# A nanobody interface on a PaaI family thioesterase

An arginine projects from a helix of the PaaI family thioesterase of Rhodovulum sulfidophilum, placing a positive charge beside a patch of leucine and phenylalanine side chains. This mixed surface is the site for the nanobody (VHH) examined here. All structures are computed, and every reported effect rests on a model's assessment of the interface, not on a measurement.

Target sequence: MEIAERHSNAEGRMHGGVIASLLDAACGLPVRFIAPETDLVRAVTLTLSVSYIAAPKGPRVRATGRITGGGHRLVFSSGEVRDTDGRLIATATGSFKRLAPAAPGPTSKEPT

Starting nanobody: EVQLVESGGGLVQAGGSLRLSCVASGIDLEDSFMAWYRQPPGNERDWVATIFFDFIKYADSVKGRFTVSRDNAKNTLYLQMNSLEPEDTATYYCWDDYNNIWGQGTLVTVSS

Co-folded model of the target and the binder:
């Protein structure tokens, strides 16, 4: 699964925190969709290990993520961020926990 | 404190349109994993659509009729509902995945 982001710092540089947030997002997306046409499940990040490789040239980067292993509850993903020229900006590996595969919403509290 | 407030619901005839709003406070929607859910009378909540950065996904039942969008400056999430059908009658909720927070809901009634 793929996400794009436009960075906006004053110097046109993207902060490492923004890159890490994109990698967390991209790695987590495939964990949350058990079947392509059906339900969204909740998941939380347990670990995310980021390697910062290069500064992006230009204002946009694109993060991609895929499941690399695990089971129903504990899932492993990897991801990468590239700029518009395809330059590798960062990589990540992460682990995620699915919270409620059958429930669509909150665990124990109703909205008011 | 995170709060989500839905609005824009009402009574509409089949074939009509409505635009729902979800105003968020305590989080930035720009980097939030957000979803629209709906709860038909007497039924469980059903997932409608997800938005996360530029990733957008719809439930099959609403594809081509509903459009989700986000105005980051107003910290507001929108659901444009077109070609409404009586089975779209439900209370519509926005949901923040990270904090597991729901809004209070806005009722949409589609009459034949």

Numbering runs sequentially along each chain, without an antibody numbering scheme. Swaps are always in the binder, and each mutant is compared with the parent sequence, the best design up to that point.

## The CDR loops across the site

The mutant with F52W, F53Y, F55L and D97E is predicted to be a far weaker binder than the parent sequence. The three original CDR2 phenylalanines together cover target Ile3, Glu5, Ala25, Leu29 and Phe33, while Asp97 in CDR3 forms a salt bridge with target Arg32. The mutant cannot be placed reliably, and no single swap can be blamed.

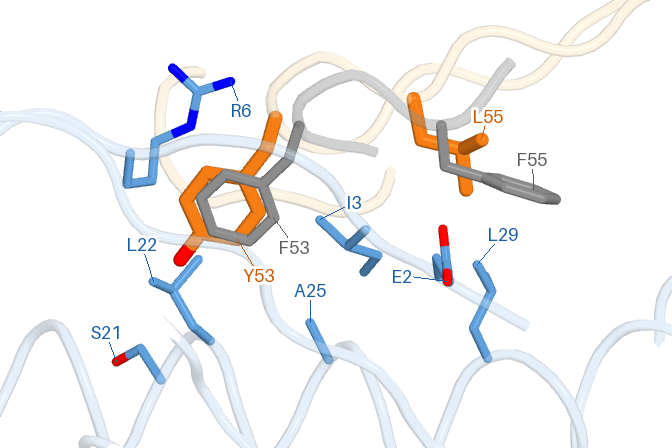
Binder swaps F55L and F53Y near target Ile3, Leu22, Ala25 and Leu29, with old side chains in gray, new ones in orange and target residues in blue. Here and below, any dashes link polar atoms that lie close in one sampled model; the text counts only contacts that most of the models share.

For K57F, the computed change in binding is a decrease. Lys57 of CDR2 lies against target Phe33, which might seem a natural partner for another ring. The mutant has no dependable pose, however, so contacts cannot explain the loss.

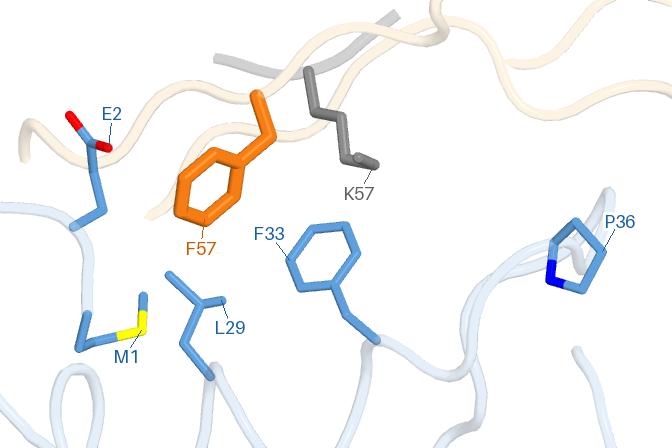
K57F beside target Leu29, Phe33 and Pro36.

The F33I swap severely hurts predicted binding. The binder's own Phe33, in CDR1, rests against target Leu29, Arg32 and Leu40. Isoleucine is hydrophobic too, but yields no settled complex, suggesting that the reach or flat face of the ring matters.

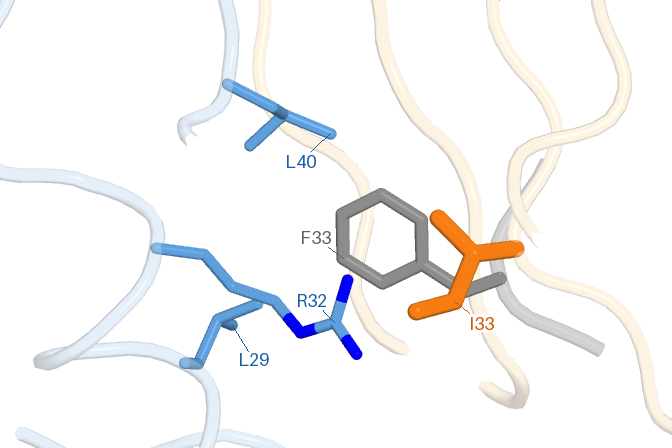
F33I among target Leu29, Arg32 and Leu40.

Set against the parent sequence, F53D, D54I, K57R and N100S together are modelled as far worse. They remove a CDR2 ring from target Ile3 and Ala25, replace the aspartate that hydrogen-bonds to the backbone of target Ala4, and alter the side chains touching target Phe33 and Arg42. With the pose uncertain, these effects cannot be separated.

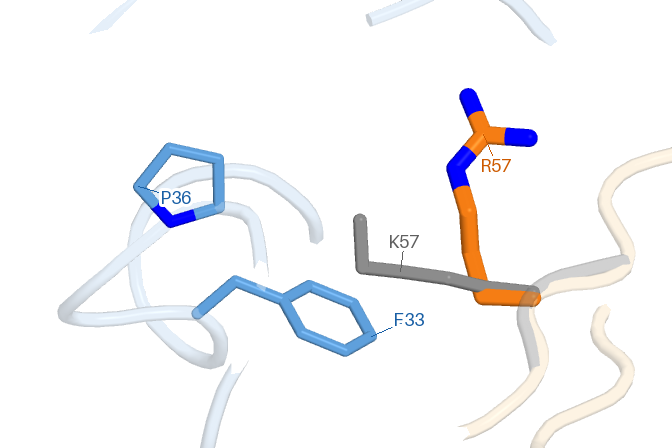
K57R near target Phe33 and Pro36, with the mutant laid onto the parent's pose.

A binder carrying F33L, F55I, K57I and D97Y is also expected to be much weaker. Aliphatic side chains replace two rings and a lysine over the patch around target Leu29 and Phe33, and tyrosine cannot supply the charge that pairs with target Arg32. No trustworthy pose emerges.

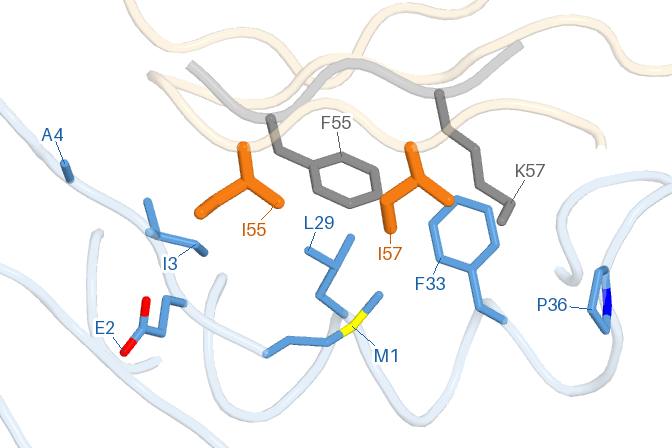
F55I and K57I near target Ile3, Leu29 and Phe33.

D54N brings a decrease in predicted binding. Asparagine keeps the shape of CDR2's Asp54 but drops its charge, and might accept the hydrogen bond from the target Ala4 backbone less well. This remains conjecture, since the mutant's placement is unresolved.

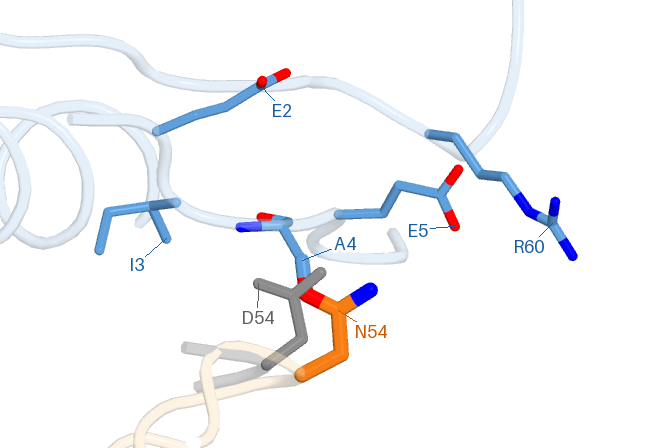
D54N beside target Ile3, Ala4 and Glu5.

Combining F33W, W95K, D97E and N100M greatly harms modelled binding. The CDR1 ring grows, the acid facing target Arg32 lengthens, and both CDR3 side chains lying on target Arg42 change. Lysine beside that arginine could be repulsive, but there is no firm pose to confirm it. None of the swaps so far is retained.

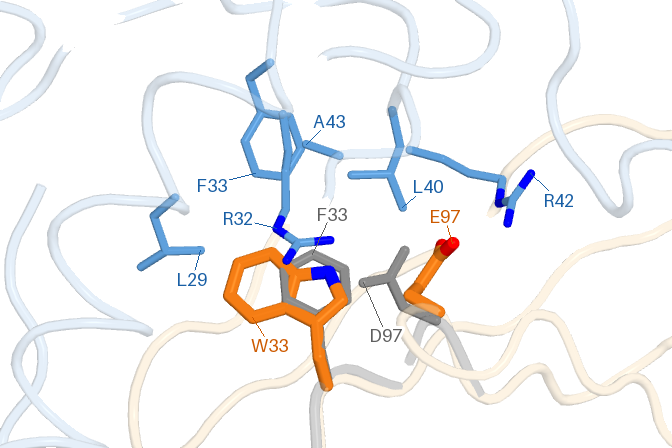
F33W and D97E near target Arg32, Leu40 and Arg42, with the mutant laid onto the parent's pose.

## CDR2 and the target helix

Relative to the parent sequence, F53Y is predicted to be better. The binder's Phe53 touches target Ile3, Glu5 and Ala25; tyrosine keeps Ile3 and Ala25 and exchanges Glu5 for Leu22 on the helix. The gain plausibly reflects better seating of the ring, as no new hydrogen bond appears. F53Y is carried forward, and its success alone shows how the first mutant concealed a useful swap.

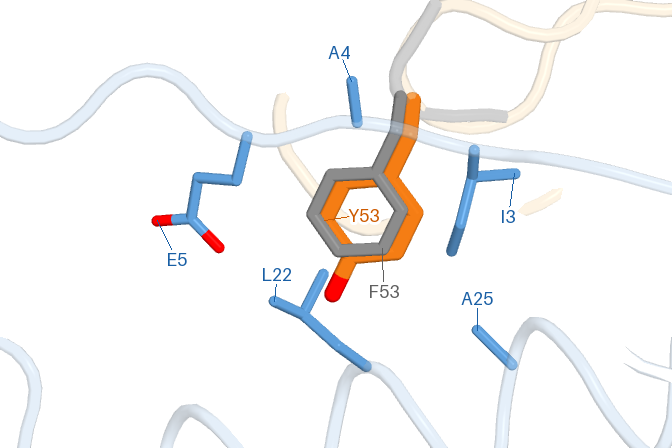
F53Y among target Ile3, Glu5, Leu22 and Ala25.

The binder with T50I is computed to be stronger than its parent. Thr50 of CDR2 touches only target Phe33, whereas isoleucine also reaches target Leu40. Replacing a hydroxyl with hydrocarbon probably suits these nonpolar neighbours, even though binder Trp47 loses its contact with target Phe33 and binder Phe55 its contact with target Met1. T50I joins the parent sequence.

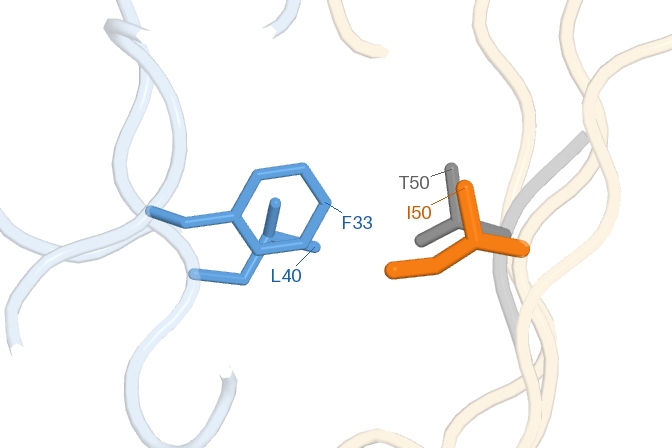
T50I beside target Phe33 and Leu40.

For F55Y, predicted binding shows essentially no change. The CDR2 ring stays on target Leu29 but leaves target Phe33, while binder Phe52 picks up target Ile3. The loss and gain may offset each other, and the swap is not adopted.

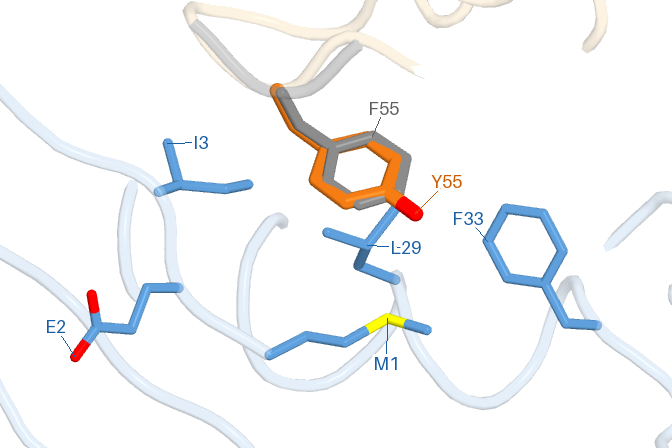
F55Y near target Ile3, Leu29 and Phe33.

The set D54V, F55I, W95F and N100S badly hurts computed binding. It removes the side chain bonded to target Ala4, takes a ring off target Leu29 and Phe33, and shrinks both CDR3 residues resting on target Arg42. Any of these could contribute, and the model finds no convincing arrangement.

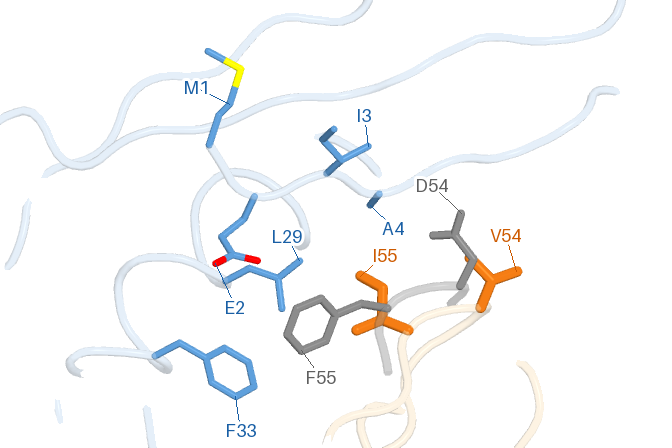
F55I and D54V near target Ala4, Leu29 and Phe33.

Compared with the parent sequence, the mutant with F52H, F55Y, K57F and Y98K is modelled as better, and the pose shifts. In CDR2, His52 only grazes target Asp24 and Ala25, where phenylalanine sat against Ala25. Tyr55 moves from target Leu29 and Phe33 to Ala4, Arg6, Ser21, Leu22 and Ala25, hydrogen-bonding to Ser21. Phe57 takes over target Leu29, giving up the lysine's contact with target Phe33 and its salt bridge, in the parent, with target Glu37. In CDR3, Lys98 retains tyrosine's backbone hydrogen bond to target Arg42.

The framework also engages, with binder Tyr37 bonding to the backbone of target Leu40 and the backbone of binder Arg45 to target Thr38, while the bond from binder Asp54 to target Ala4 disappears. All four swaps are kept, with no individual credit. Since K57F alone was unfavourable and F55Y neutral, their value seems to depend on the surrounding sequence and pose.

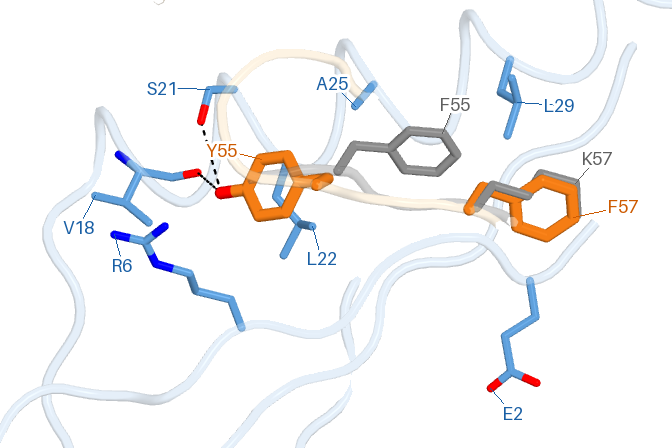
F55Y and K57F near target Ser21, Leu22, Ala25 and Leu29, with the old binder laid onto the new pose.

## CDR1 and its surroundings

The F33D mutant is predicted to be a far weaker binder. Aspartate might in principle pair with target Arg32, but it removes the CDR1 ring and puts a charge beside target Leu29 and Leu40. No reliable complex forms in the model, consistent with a need for nonpolar coverage here.

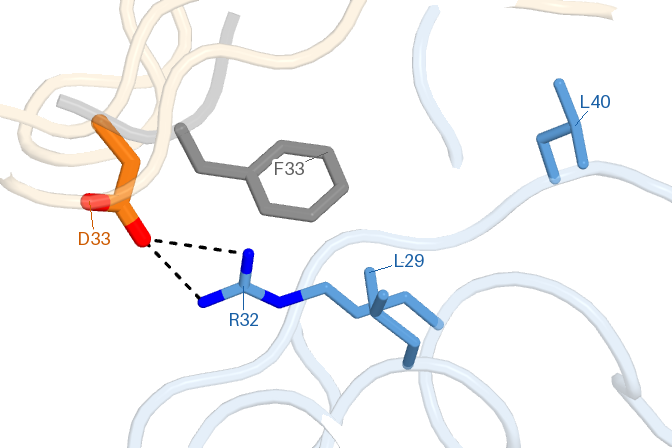
F33D among target Leu29, Arg32 and Leu40.

D31I gives an increase in computed binding. Neither aspartate nor isoleucine at this CDR1 position touches the target consistently, so local contacts do not explain it. Elsewhere, binder Trp95 gains target Ala102, and binder Asn100 and Trp102 hydrogen-bond to the backbone of target Ala103. The effect is presumably indirect, and D31I is carried forward.

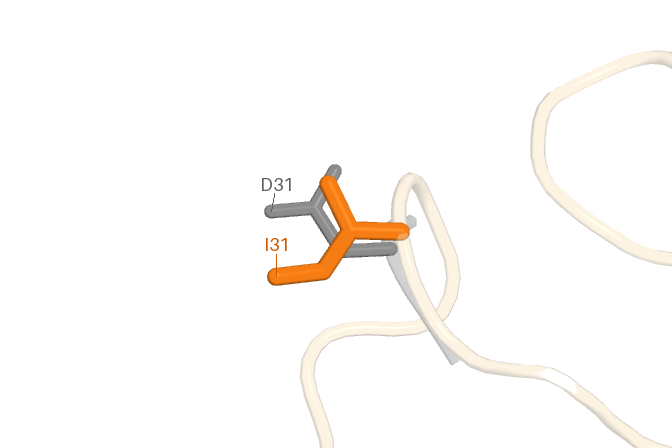
D31I, with no target residue close enough to be drawn.

## The helical face and the flanking loops

Together, H52M, Y55A, D97M and N100M strongly hurt predicted binding. They strip CDR2 rings from target Leu22 and Ala25 and replace two polar CDR3 residues. Binder Asp97 now forms salt bridges with both target Arg32 and Arg42, and Asn100 bonds to the target Ala103 backbone. Methionine is ill suited to either role, although the undetermined pose leaves the cause open.

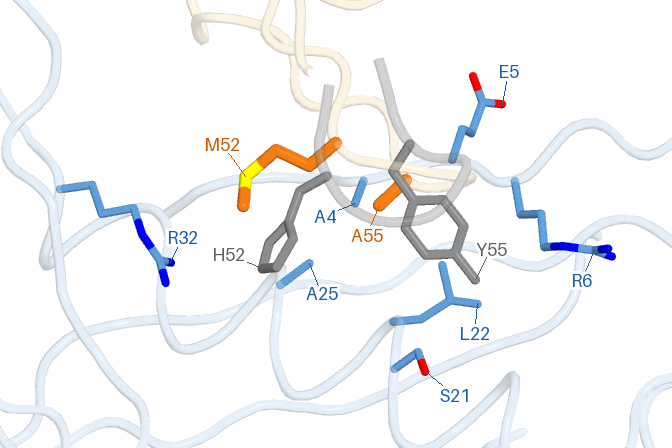
Y55A and H52M near target Ser21, Leu22, Ala25 and Arg32.

Against the parent sequence, I50V is modelled as equivalent. Binder Ile50 now spans target Leu29 and Leu40, and the shorter valine keeps only Leu29. Binder Tyr37 and Trp95 also stop packing against target Leu40, and Tyr55 leaves target Leu22. The earlier advantage over threonine may therefore owe more to nonpolar character than to reach. Isoleucine stays.

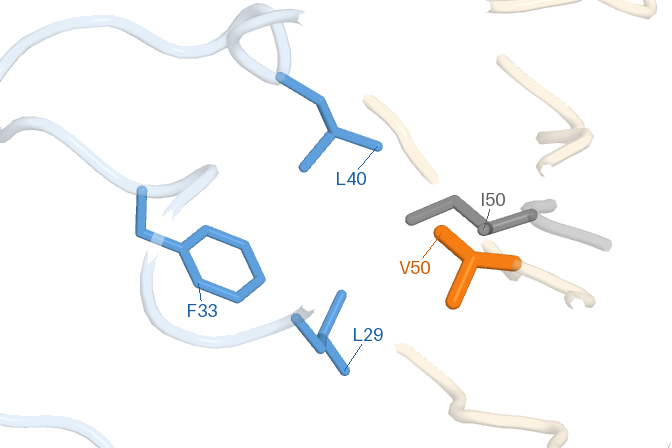
I50V near target Leu29, Phe33 and Leu40.

The binder with A35I, Y53F, Y55W and K98R is expected to be far weaker. It adds bulk in CDR1 where alanine just brushes target Leu40, deletes the Tyr53 hydroxyl now bonded to target Asp24, enlarges the ring on target Leu22 and Ala25, and changes a residue that bonds to target Arg42 through its backbone. Crowding is possible, but no credible pose is available to show it.

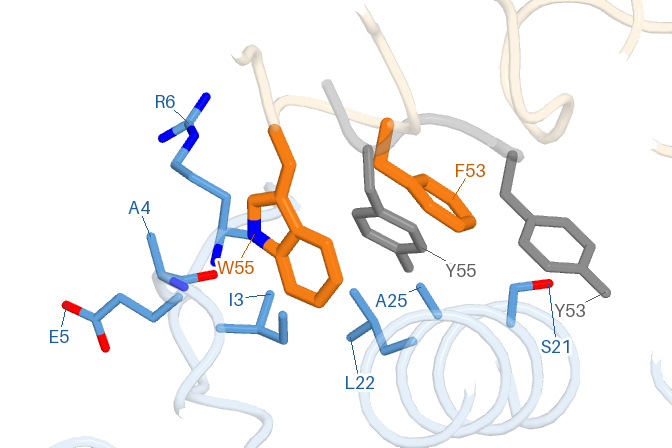
Y55W and Y53F near target Ser21, Leu22 and Ala25.

Y55L leaves computed binding about unchanged. Tyrosine covers target Leu22 and Ala25, while leucine covers Ile3, Ala25 and Ala26, so this CDR2 position apparently does not require a ring. Among other adjustments, binder Tyr53 loses its bond to target Asp24, and binder Arg45 trades its bond to target Ala103 for one to Lys109. Tyr55 is retained.

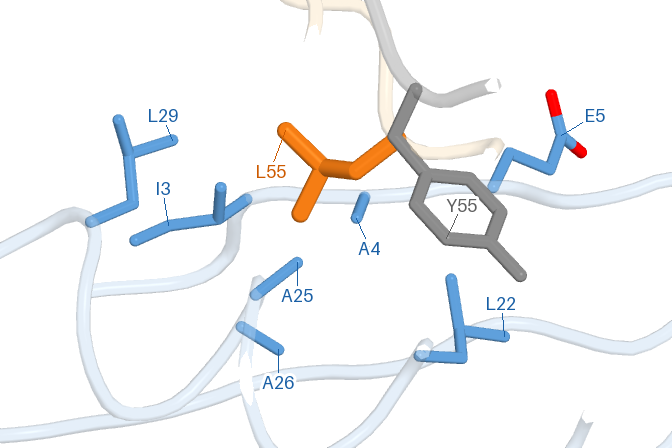
Y55L among target Ile3, Leu22, Ala25 and Ala26.

The F33V swap hurts predicted binding. Valine still touches target Arg32 but loses Leu29 and Leu40, probably because it is too short to bridge them. Binder Tyr55 and Phe57 also leave target Leu22 and Ile3, respectively, and new contacts with target Arg6 and Glu2 evidently do not compensate. The binder keeps Phe33.

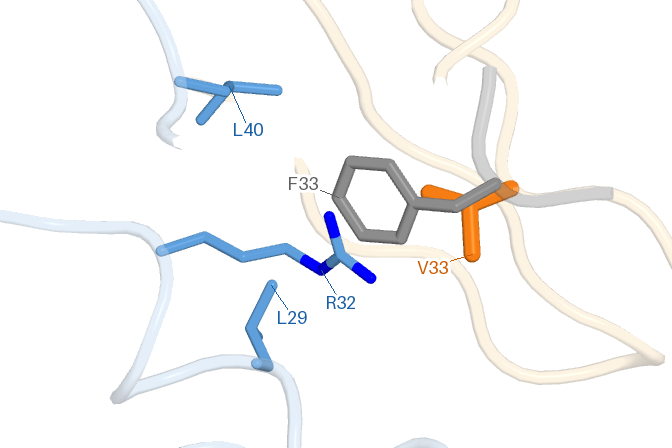
F33V among target Leu29, Arg32 and Leu40.

## The complete interface

The best design carries D31I, T50I, F52H, F53Y, F55Y, K57F and Y98K. It is predicted to bind far better than the starting nanobody, with a confidently modelled interface.

Final nanobody: EVQLVESGGGLVQAGGSLRLSCVASGIDLEISFMAWYRQPPGNERDWVAIIHYDYIFYADSVKGRFTVSRDNAKNTLYLQMNSLEPEDTATYYCWDDKNNIWGQGTLVTVSS

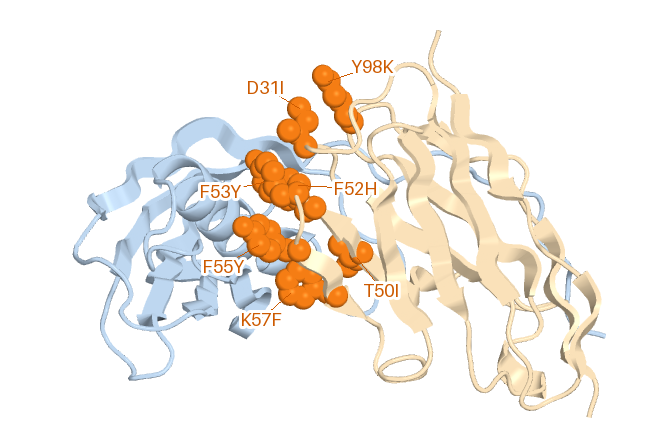
The final complex, with the target pale blue, the binder pale orange and side chains that differ from the start as orange spheres.

The predictions favor phenylalanine at binder position 33, spanning target Leu29, Arg32 and Leu40, supported by isoleucine or valine at 50. Along the target helix they favor tyrosine at 53 and accept tyrosine or leucine at 55. His52 and Phe57 suit the shifted pose as part of a group, and isoleucine at 31 helps without steady contact.

The modelled interface also uses binder Asp97 to pair with target Arg32 and Arg42, and Trp95 and Asn100 to cover Arg42, although these positions were only changed in combinations. Framework Tyr37, Arg45 and Trp47 hold the target loop around Leu40, while Tyr93 and Trp102 meet target Pro106.

The predictions most clearly discourage a smaller aliphatic or acidic side chain at binder position 33. They also disfavor asparagine at 54 and an isolated phenylalanine swap at 57 in the starting design, and they suggest caution in replacing several contacting side chains at once, which usually costs the model its pose.